# Designing a nanobody against a SUI1 homolog

The target is the protein translation factor SUI1 homolog from Nitrososphaeria.

Target sequence: MLKRLDEDDVKITVQLDVIKRGKRVTTIKGFTNEEQIASTAHELKKSIGTGGTYKNGIIVLQGDHRSKVTDFLLSKGFDKDAIEVI

Starting nanobody, numbered sequentially like the target and not by an antibody scheme: QVQLVESGGGLVQAGGSLRLSCAASGFDFLYNRMHWYRQAPGKEREWVAAINPINNATHYADSVKGRFTISRDNAKNTVYLQMNSLKPEDTAVYYCNVRRRGYSSDPIDYWGQGTQVTVSS

Folding the sequences together gives this model.
């Protein structure tokens, strides 16, 4: 029987947030591996063509890009069950 | 195409140690959870260990906790299984595995050919 505990305990959250002056951003949370955070932020900014940064394990992209971020993660092999879109 | 190639198996006396390697290619190793499984003669394949790419968290079957350590080297696209305090019951073919879902609704398991570990008393 396959063990699936790590799938249940770890999720990537892709969330639309509204920050100062009503600006919309997409945040990506859940990565704790610094190499993965940096690589993911770099590739997303490049492929989407938007501004963004990462700090304290959170990637922040300008605009609502939840759909494009989700497609990126799925293309990299993440289980859709490990991705939460809010 | 996904390829997984295990190595490092062999014959070892009980109480001994072995380190298995799994060289991976054909997928984005950095983003994929990796597993070790094993199959003893006449038994079903059983899960041994996993390493999560998100936080490098490791998980183990109860039968190997404290004796086996899974690790990964992202620069080499390689997963390791350090096996210490080996017992005859650890005798099996050890398989590296990646399960990929992506856009598919059904996950696909990819396996290597396996590497034989034989523990004698």
């Amino acid at each position: 029987m396959l063990k699936r505990l790590d799938e249940d305990d770890v999720k990537i959250t892709v969330q639309l947030d509204v920050i100062k002056r009503g600006k919309r951003v997409t945040t990506i949370k859940g990565f704790t591996n610094e190499e993965q955070i940096a690589s993911t932020a770099h590739e997303l900014k490049k492929s989407i063509g938007t501004g963004g940064t990462y700090k304290n394990g959170i990637i922040v992209l300008q605009g609502d890009h939840r759909s494009k971020v989700t497609d990126f993660l799925l293309s990299k092999g993440f289980d859709k069950d490990a991705i939460e879109v809010i | 195409q996904v390829q997984l190639v295990e190595s490092g198996g062999g014959l070892v006396q009980a109480g001994g140690s072995l380190r298995l390697s799994c060289a991976a290619s054909g997928f984005d190793f950095l983003y994929n959870r990796m597993h070790w499984y094993r199959q003893a003669p006449g038994k079903e394949r059983e899960w041994v260990a996993a390493i999560n790419p998100i936080n490098n968290a490791t998980h183990y079957a109860d039968s190997v906790k404290g004796r086996f350590t899974i690790s990964r080297d992202n620069a080499k696209n390689t997963v390791y299984l350090q096996m210490n305090s080996l017992k005859p019951e650890d005798t099996a073919v050890y398989y590296c595995n990646v399960r990929r879902r992506g856009y598919s609704s059904d996950p696909i398991d990819y396996w290597g050919q396996g590497t034989q570990v034989t523990v004698s008393s």

All structures and outcomes here are computed predictions, not measurements, and real binding may differ.

## CDR1 and CDR3 around target residues 76–79

Round 1. Binder Y31 in CDR1 rests against target Q36, K76 and F78 and hydrogen-bonds to T40, while binder R99 in CDR3 grazes target L2. What does Y31→F/R99→P do?

Result: The pair is disfavored by the calculation, so the starting design remains the reference, the best design so far. No reliable pose emerges. Losing the tyrosine hydroxyl or constraining the backbone with proline could each be responsible.

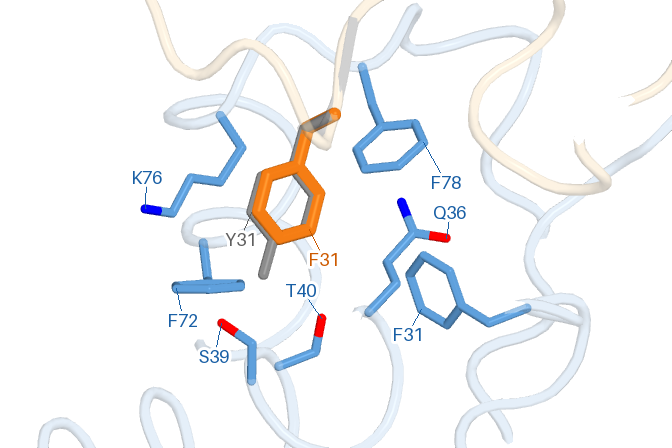
Y31→F near target Q36, T40, K76 and F78, with the old side chain gray, the new one orange and target residues blue. Throughout, dashed lines are the polar contacts of just the one model drawn; the text goes by what most predictions agree on, which may be fewer bonds.

Round 2. Binder R101 in CDR3 forms a salt bridge with target D79. How does R101→Y fare?

Result: The replacement is predicted to be helpful and enters the reference. Y101 lies against target F78 and D79 and makes a backbone hydrogen bond with G77, while binder Y31 gains contact with target F72. A broad ring seems to suit this patch better than a flexible charged chain.

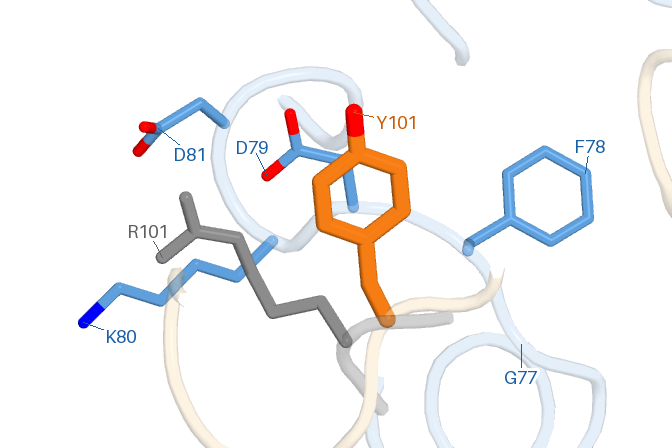
R101→Y beside target G77, F78 and D79.

## CDR2 at target residues 31–33, and the neighboring loops

Round 3. Binder I54 in CDR2 nestles among target V10, I12, F31 and F78, with backbone hydrogen bonding to T32. What follows from I54→N?

Result: The calculation disfavors it. N54 hydrogen-bonds with target G30, T32 and N33 but keeps only F31 from the hydrophobic cluster. Binder L30 gains target E35, and binder Y31 loses target F72. In this setting, the polar bonds apparently do not repay the lost packing.

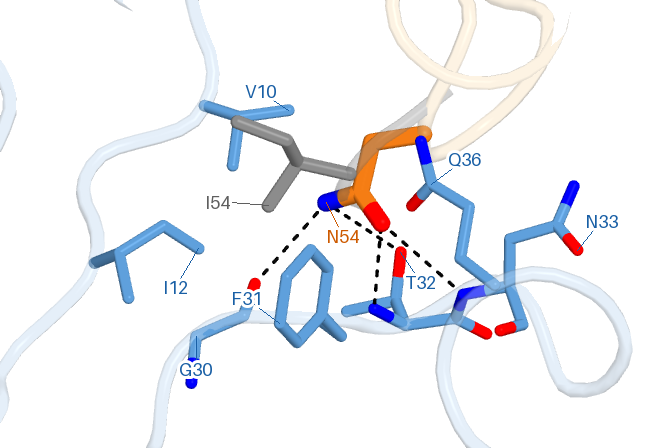
I54→N among target V10, I12, F31, T32 and N33.

Round 4. In the reference, binder R33 in CDR1 has no stable contact, I54 occupies the hydrophobic cluster, and G102 brushes target L74 and F78. What about R33→H/I54→N/G102→N?

Result: This combination is predicted to be harmful. H33 touches target E7, N54 touches target V10 and bonds through its backbone to T32 and N33, and N102 finds no lasting partner. Hydrogen bonds from binder N52 to target D8 and from binder Y101 to target G77 disappear, which may add to the cost of removing isoleucine.

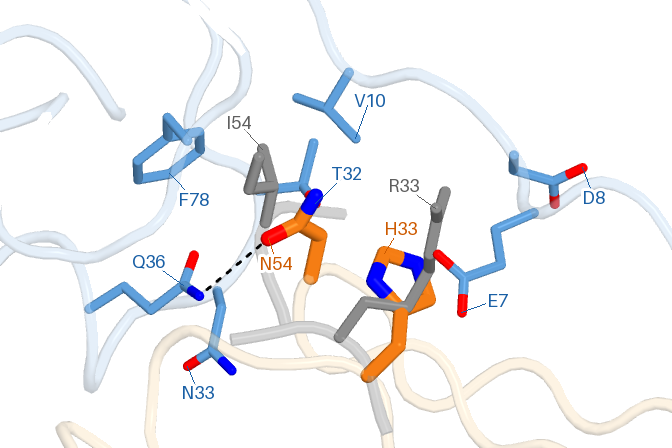
I54→N and R33→H with target E7, V10, T32 and N33.

Round 5. Binder R33 still lacks a stable partner, and S105 in CDR3 only skims target K80 and D81. How is R33→H/S105→Y judged?

Result: It is disfavored, and the nanobody cannot be placed with confidence. Tyrosine may be too bulky at 105, but the sparse original contacts do not explain the outcome.

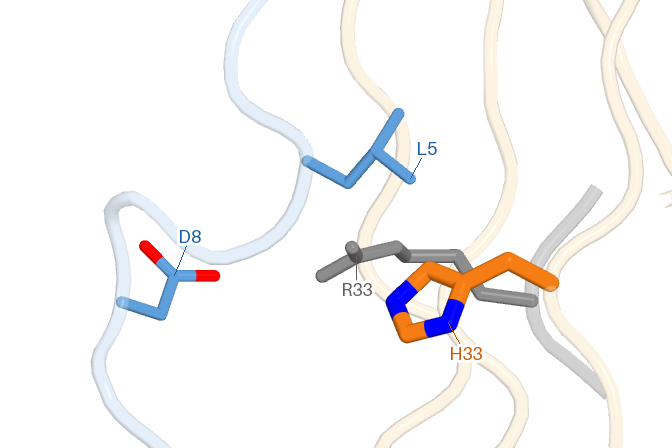
R33→H near target L5 and D8.

Round 6. Binder I54 contacts target V10, I12, F31 and F78, whereas binder R100 lightly touches target S75, K76 and G77. What comes of I54→N/R100→T?

Result: The pair is predicted to be harmful, leaving R101→Y as the reference's only replacement. N54 keeps target V10 and makes backbone bonds to T32 and N33, while T100 has no persistent contact. Reduced hydrophobic packing is again a plausible cost, along with the lost bond from binder N52 to target D8.

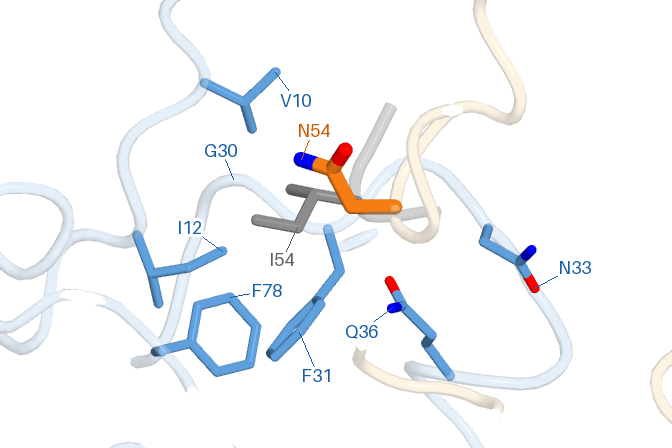
I54→N facing target V10, I12, F31 and F78.

Round 7. Binder P53 grazes target N33 and Q36, binder I54 sits in the hydrophobic cluster, and binder Y103 leans on target L74. What is the effect of P53→A/I54→N/Y103→R?

Result: The calculation favors the trio, and all three join the reference. R103 keeps target L74 and adds a salt bridge to D71. The A53 backbone bonds to target N33, and N54 touches target V10 while hydrogen-bonding with T32 and N33. Binder Y31 trades target F72 for target F31 and gains a bond to the T40 backbone, and binder L30 reaches target E35.

The new charge pair may outweigh the cost of asparagine, or alanine may let CDR2 settle around it. No single replacement can take the credit.

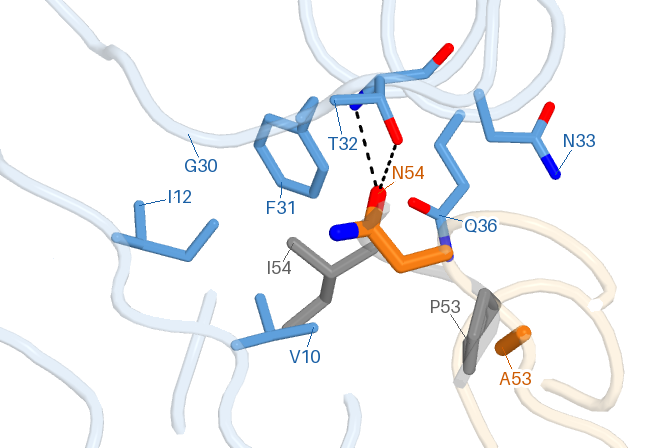
I54→N and P53→A beside target V10, T32, N33 and Q36.

Round 8. Binder N55 scarcely reaches target T32, while binder Y101 covers target F78 and D79 and bonds to G77. How does N55→I/Y101→I compare?

Result: It is strongly disfavored. I55 settles against target T32, but I101 retains only target D79, and the bridge from binder R103 to target D71 breaks. The tyrosine ring may help hold this stretch of CDR3 in place, though its removal is not tested alone.

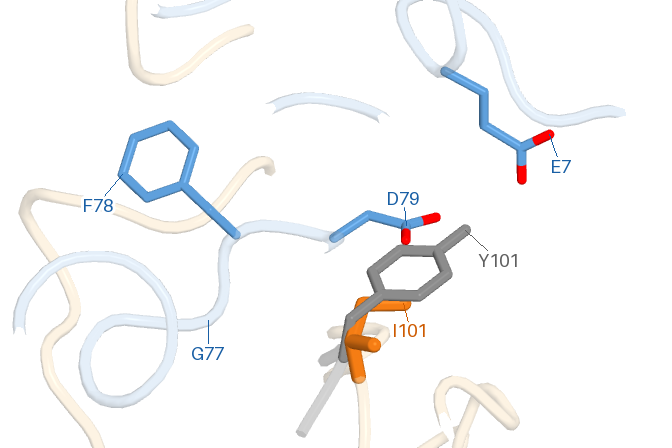
Y101→I next to target G77, F78 and D79.

Round 9. Binder L30 lies against target E35 and Q36, with a backbone bond to Q36, and binder N54 engages target V10, T32 and N33. What happens with L30→F/N54→I?

Result: Together they are predicted to be harmful. I54 recovers target I12, F31 and F78, but F30 keeps only its packing against target Q36. Binder A53 loses its bond to target N33, and binder Y31 loses target Q36 and the T40 backbone. The restored hydrophobic contact seems insufficient to offset these disturbances.

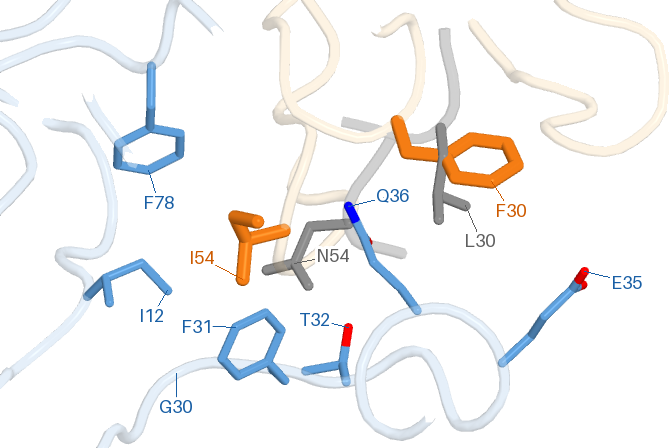
N54→I and L30→F with target I12, F31, E35, Q36 and F78.

## CDR1 between target K76 and the acidic stretch at 6–8

Round 10. Binder L30 contacts target E35 and Q36. Binder R33 now bonds to the backbone of target D6 and E7 and rests on E7 and D8, while binder S105 brushes target K80. What does L30→K/R33→Y/S105→W bring?

Result: The calculation strongly disfavors the set and yields no dependable pose. Lysine might seem a match for target E35, but any benefit is hidden. The new aromatic side chains may be hard to accommodate.

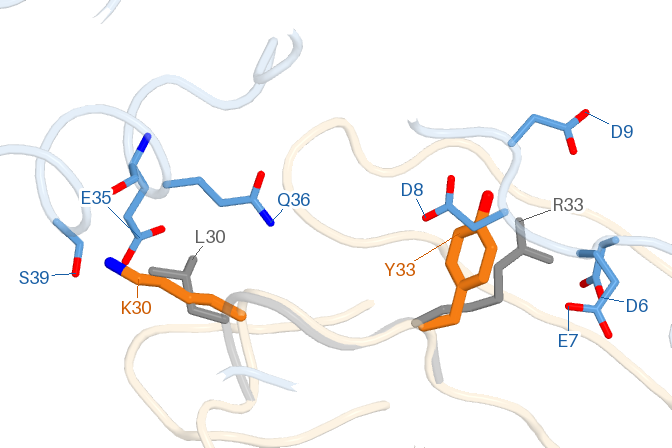
R33→Y and L30→K, laid onto the earlier design's pose, near target D6, E7, D8, E35 and Q36.

Round 11. Binder D28 lies against target K76 and forms a salt bridge with it. How does D28→M turn out?

Result: This lone replacement is predicted to be very harmful, and the pose becomes uncertain. Methionine offers packing but no negative charge, which suggests that the pairing with target K76 helps anchor CDR1.

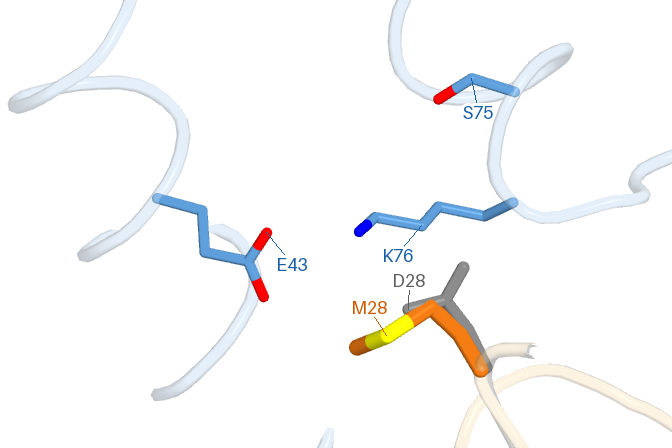
D28→M near target E43, S75 and K76.

Round 12. Binder R33 runs along target D6, E7 and D8, and binder R100 skims target S75, K76 and G77. What is predicted for R33→H/R100→T?

Result: The pair is favored and becomes part of the reference. H33 rests on target D8, and T100 just reaches target G77. Binder A53 and N54 gain hydrogen bonds to target Q36, as does binder S105 to target D79. Some bonding between binder N54 and target T32 is lost, as is the bond from binder Y101 to target G77.

Shorter side chains may let the loops reseat. Both replacements appear in earlier disfavored combinations, so their value probably depends on the surrounding residues.

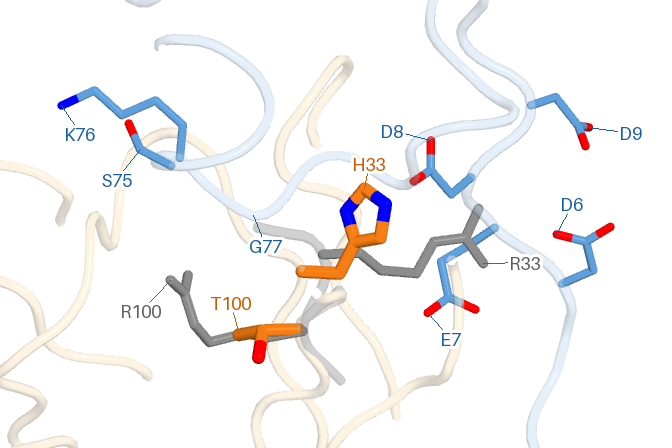
R33→H and R100→T with target D6, E7, D8, K76 and G77.

## CDR3 and its CDR1 neighbors across the target face

Round 13. Binder R103 and D109 form salt bridges with target D71 and R4, respectively, and binder S105 hydrogen-bonds to target D79. Where does R103→K/S105→D/D109→F lead?

Result: The variant is strongly disfavored, with no trustworthy placement. Lysine preserves the charge at 103, but aspartate at 105 could repel target D79, and phenylalanine cannot form a salt bridge with target R4. These possible costs cannot be separated.

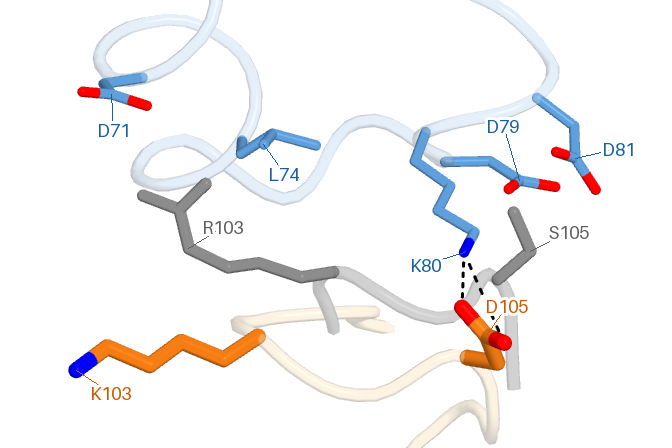
S105→D and R103→K near target D71, L74, D79 and K80.

Round 14. Binder Y31 sets its ring against target Q36, K76 and F78 and bonds to both the side chain and backbone of T40. What does Y31→F do alone?

Result: It is predicted to be harmful. The ring keeps its neighbors and adds target F31, but the bonds to target T40 vanish. With the packing preserved, the missing hydroxyl is the likely cause.

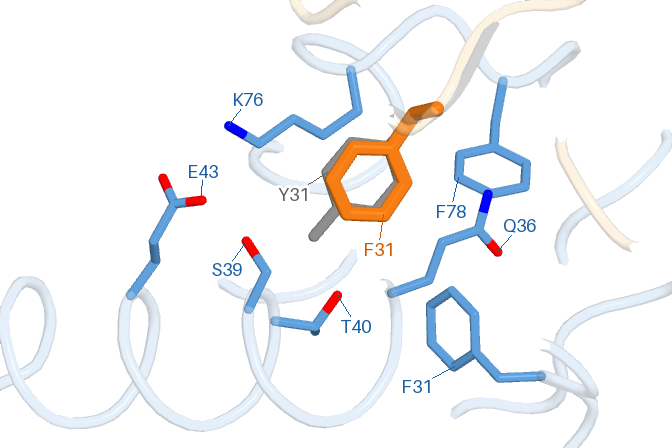
Y31→F surrounded by target F31, Q36, T40, K76 and F78.

Round 15. Binder R99 presses against target R4, bringing two positive charges close together. How does the design respond to R99→I?

Result: The calculation strongly disfavors it, and no clear pose remains. Removing a like charge might be expected to help, so the contacts do not readily explain this. Arginine may supply useful packing or support the shape of CDR3.

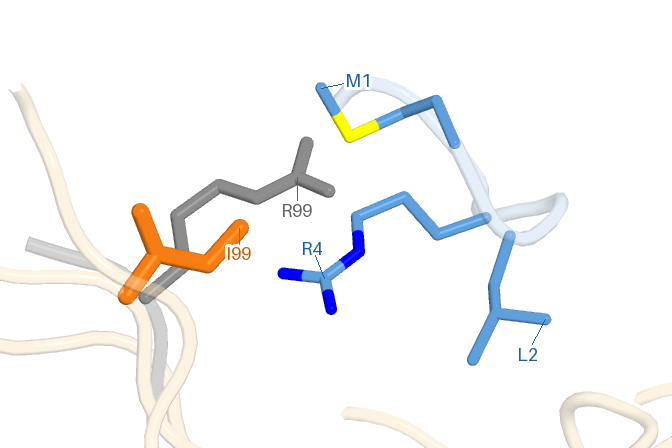
R99→I, laid onto the earlier design's pose, beside target M1, L2 and R4.

Round 16. Binder Y31 combines ring contacts at target Q36, K76 and F78 with hydrogen bonding to T40. What if the replacement is Y31→N?

Result: Asparagine is predicted to be very harmful, leaving the complex without a reliable arrangement. It can hydrogen-bond, but lacks the ring and probably the reach. Alongside the milder penalty for phenylalanine, this suggests that both ring and hydroxyl matter.

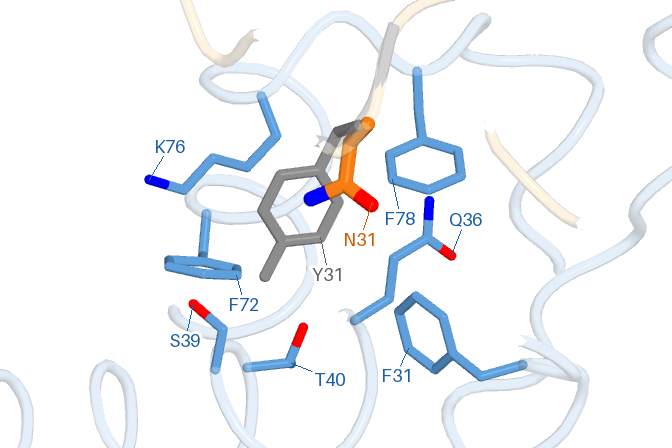
Y31→N, laid onto the earlier design's pose, among target Q36, T40, K76 and F78.

Round 17. Binder L30 touches target E35 and Q36, binder N54 touches target V10 and bonds to T32 and Q36, and binder S105 bonds to target D79. How does L30→I/N54→Q/S105→R perform?

Result: The combination is heavily disfavored. I30 keeps only the backbone bond to target Q36. Q54 retains target V10 and T32 and gains a backbone bond with N33, but loses Q36. R105 gives up target D79 and merely grazes K80. Several losses of fit may be adding up.

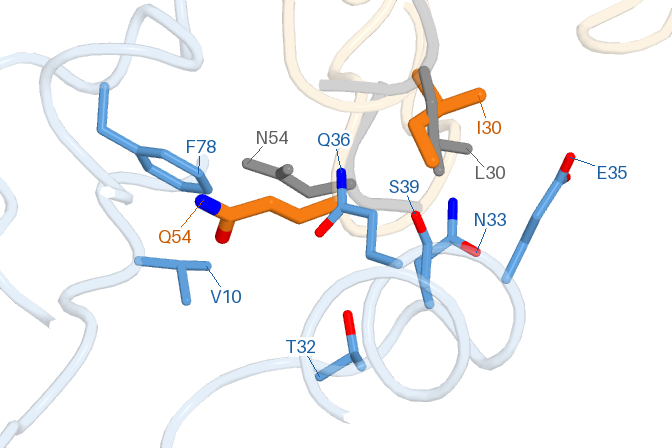
N54→Q and L30→I with target V10, T32, N33, E35 and Q36.

Round 18. Binder H33 rests on target D8. What does the calculation make of H33→Y?

Result: It is strongly disfavored, and no convincing pose is found. Histidine and flexible arginine can both be accommodated here, so tyrosine's larger rigid ring may fit poorly. That could also contribute to the outcome of round 10.

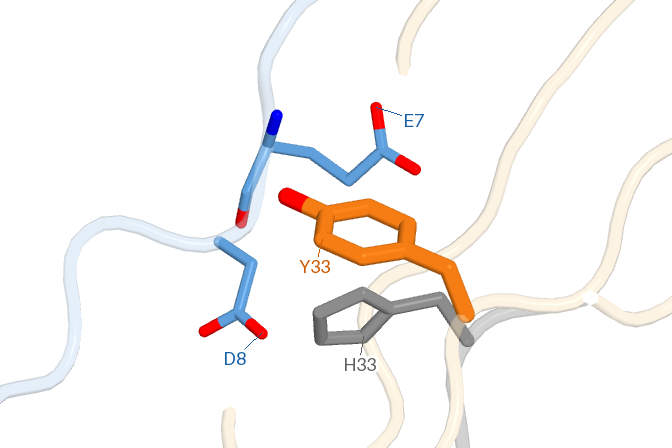
H33→Y, laid onto the earlier design's pose, near target E7 and D8.

Round 19. Binder G102 in CDR3 has no consistent contact with the target. What does G102→N change?

Result: The replacement is predicted to be helpful and is kept. N102 has no stable partner either, but binder T100 and Y101 gain hydrogen bonds to the backbone of target G77, and binder S104 gains one to that of target K80. Binder H35 and N97 lose target R4, and binder S105 loses target D79. Replacing flexible glycine probably acts indirectly, through the shape of the loop.

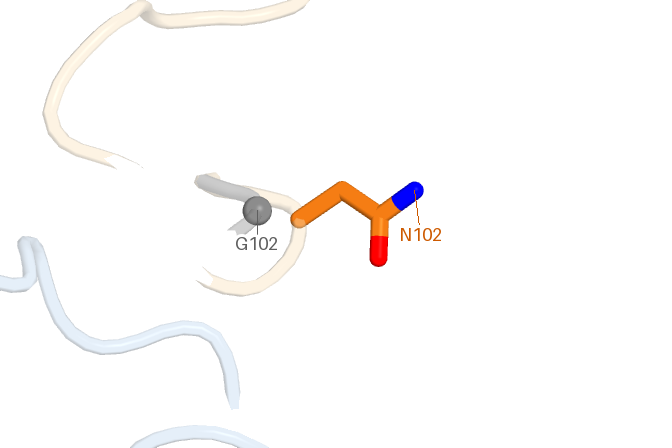
G102→N, with no target residue close enough to be drawn.

## The whole interface

The best design overall comes from round 19 and carries R33→H/P53→A/I54→N/R100→T/R101→Y/G102→N/Y103→R. The calculation strongly favors it over the start, although its predicted interface is only moderately confident.

Final sequence: QVQLVESGGGLVQAGGSLRLSCAASGFDFLYNHMHWYRQAPGKEREWVAAINANNNATHYADSVKGRFTISRDNAKNTVYLQMNSLKPEDTAVYYCNVRTYNRSSDPIDYWGQGTQVTVSS

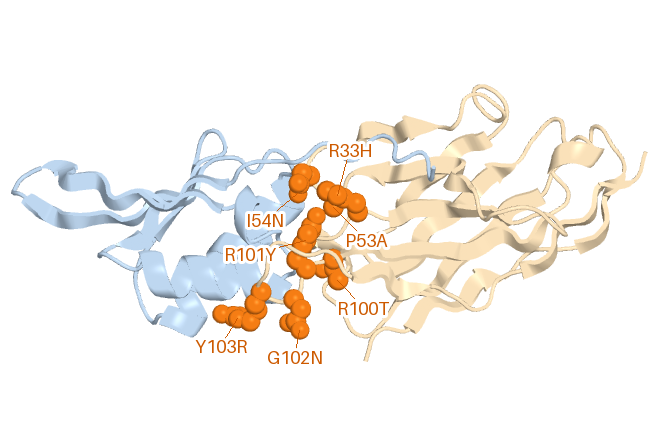
The final complex, with the target pale blue, the binder pale orange and side chains that differ from the start shown as orange spheres.

In CDR1, the predictions favor a negative charge at binder position 28 to pair with target K76, and tyrosine at 31 to lie against target Q36, K76 and F78 while bonding to T40. Leucine at 30 suits target E35 and Q36, although its alternatives appear only in combinations.

In CDR3, they favor tyrosine at 101 over target F78 and D79, and asparagine at 102, probably for loop shape. Arginine at 103, reaching target D71 and L74, is favored as a group with alanine at 53 and asparagine at 54 in CDR2, whereas that asparagine alone is disfavored. Histidine at 33 and threonine at 100 are likewise supported only as a pair.

The predictions argue against removing the charge at binder position 28, dropping the ring or hydroxyl at 31, placing tyrosine at 33, or exchanging R99 for isoleucine to relieve an apparent repulsion. Every combination with a bulky or charged residue at 105 is also disfavored, so small, neutral serine remains the best-supported choice there.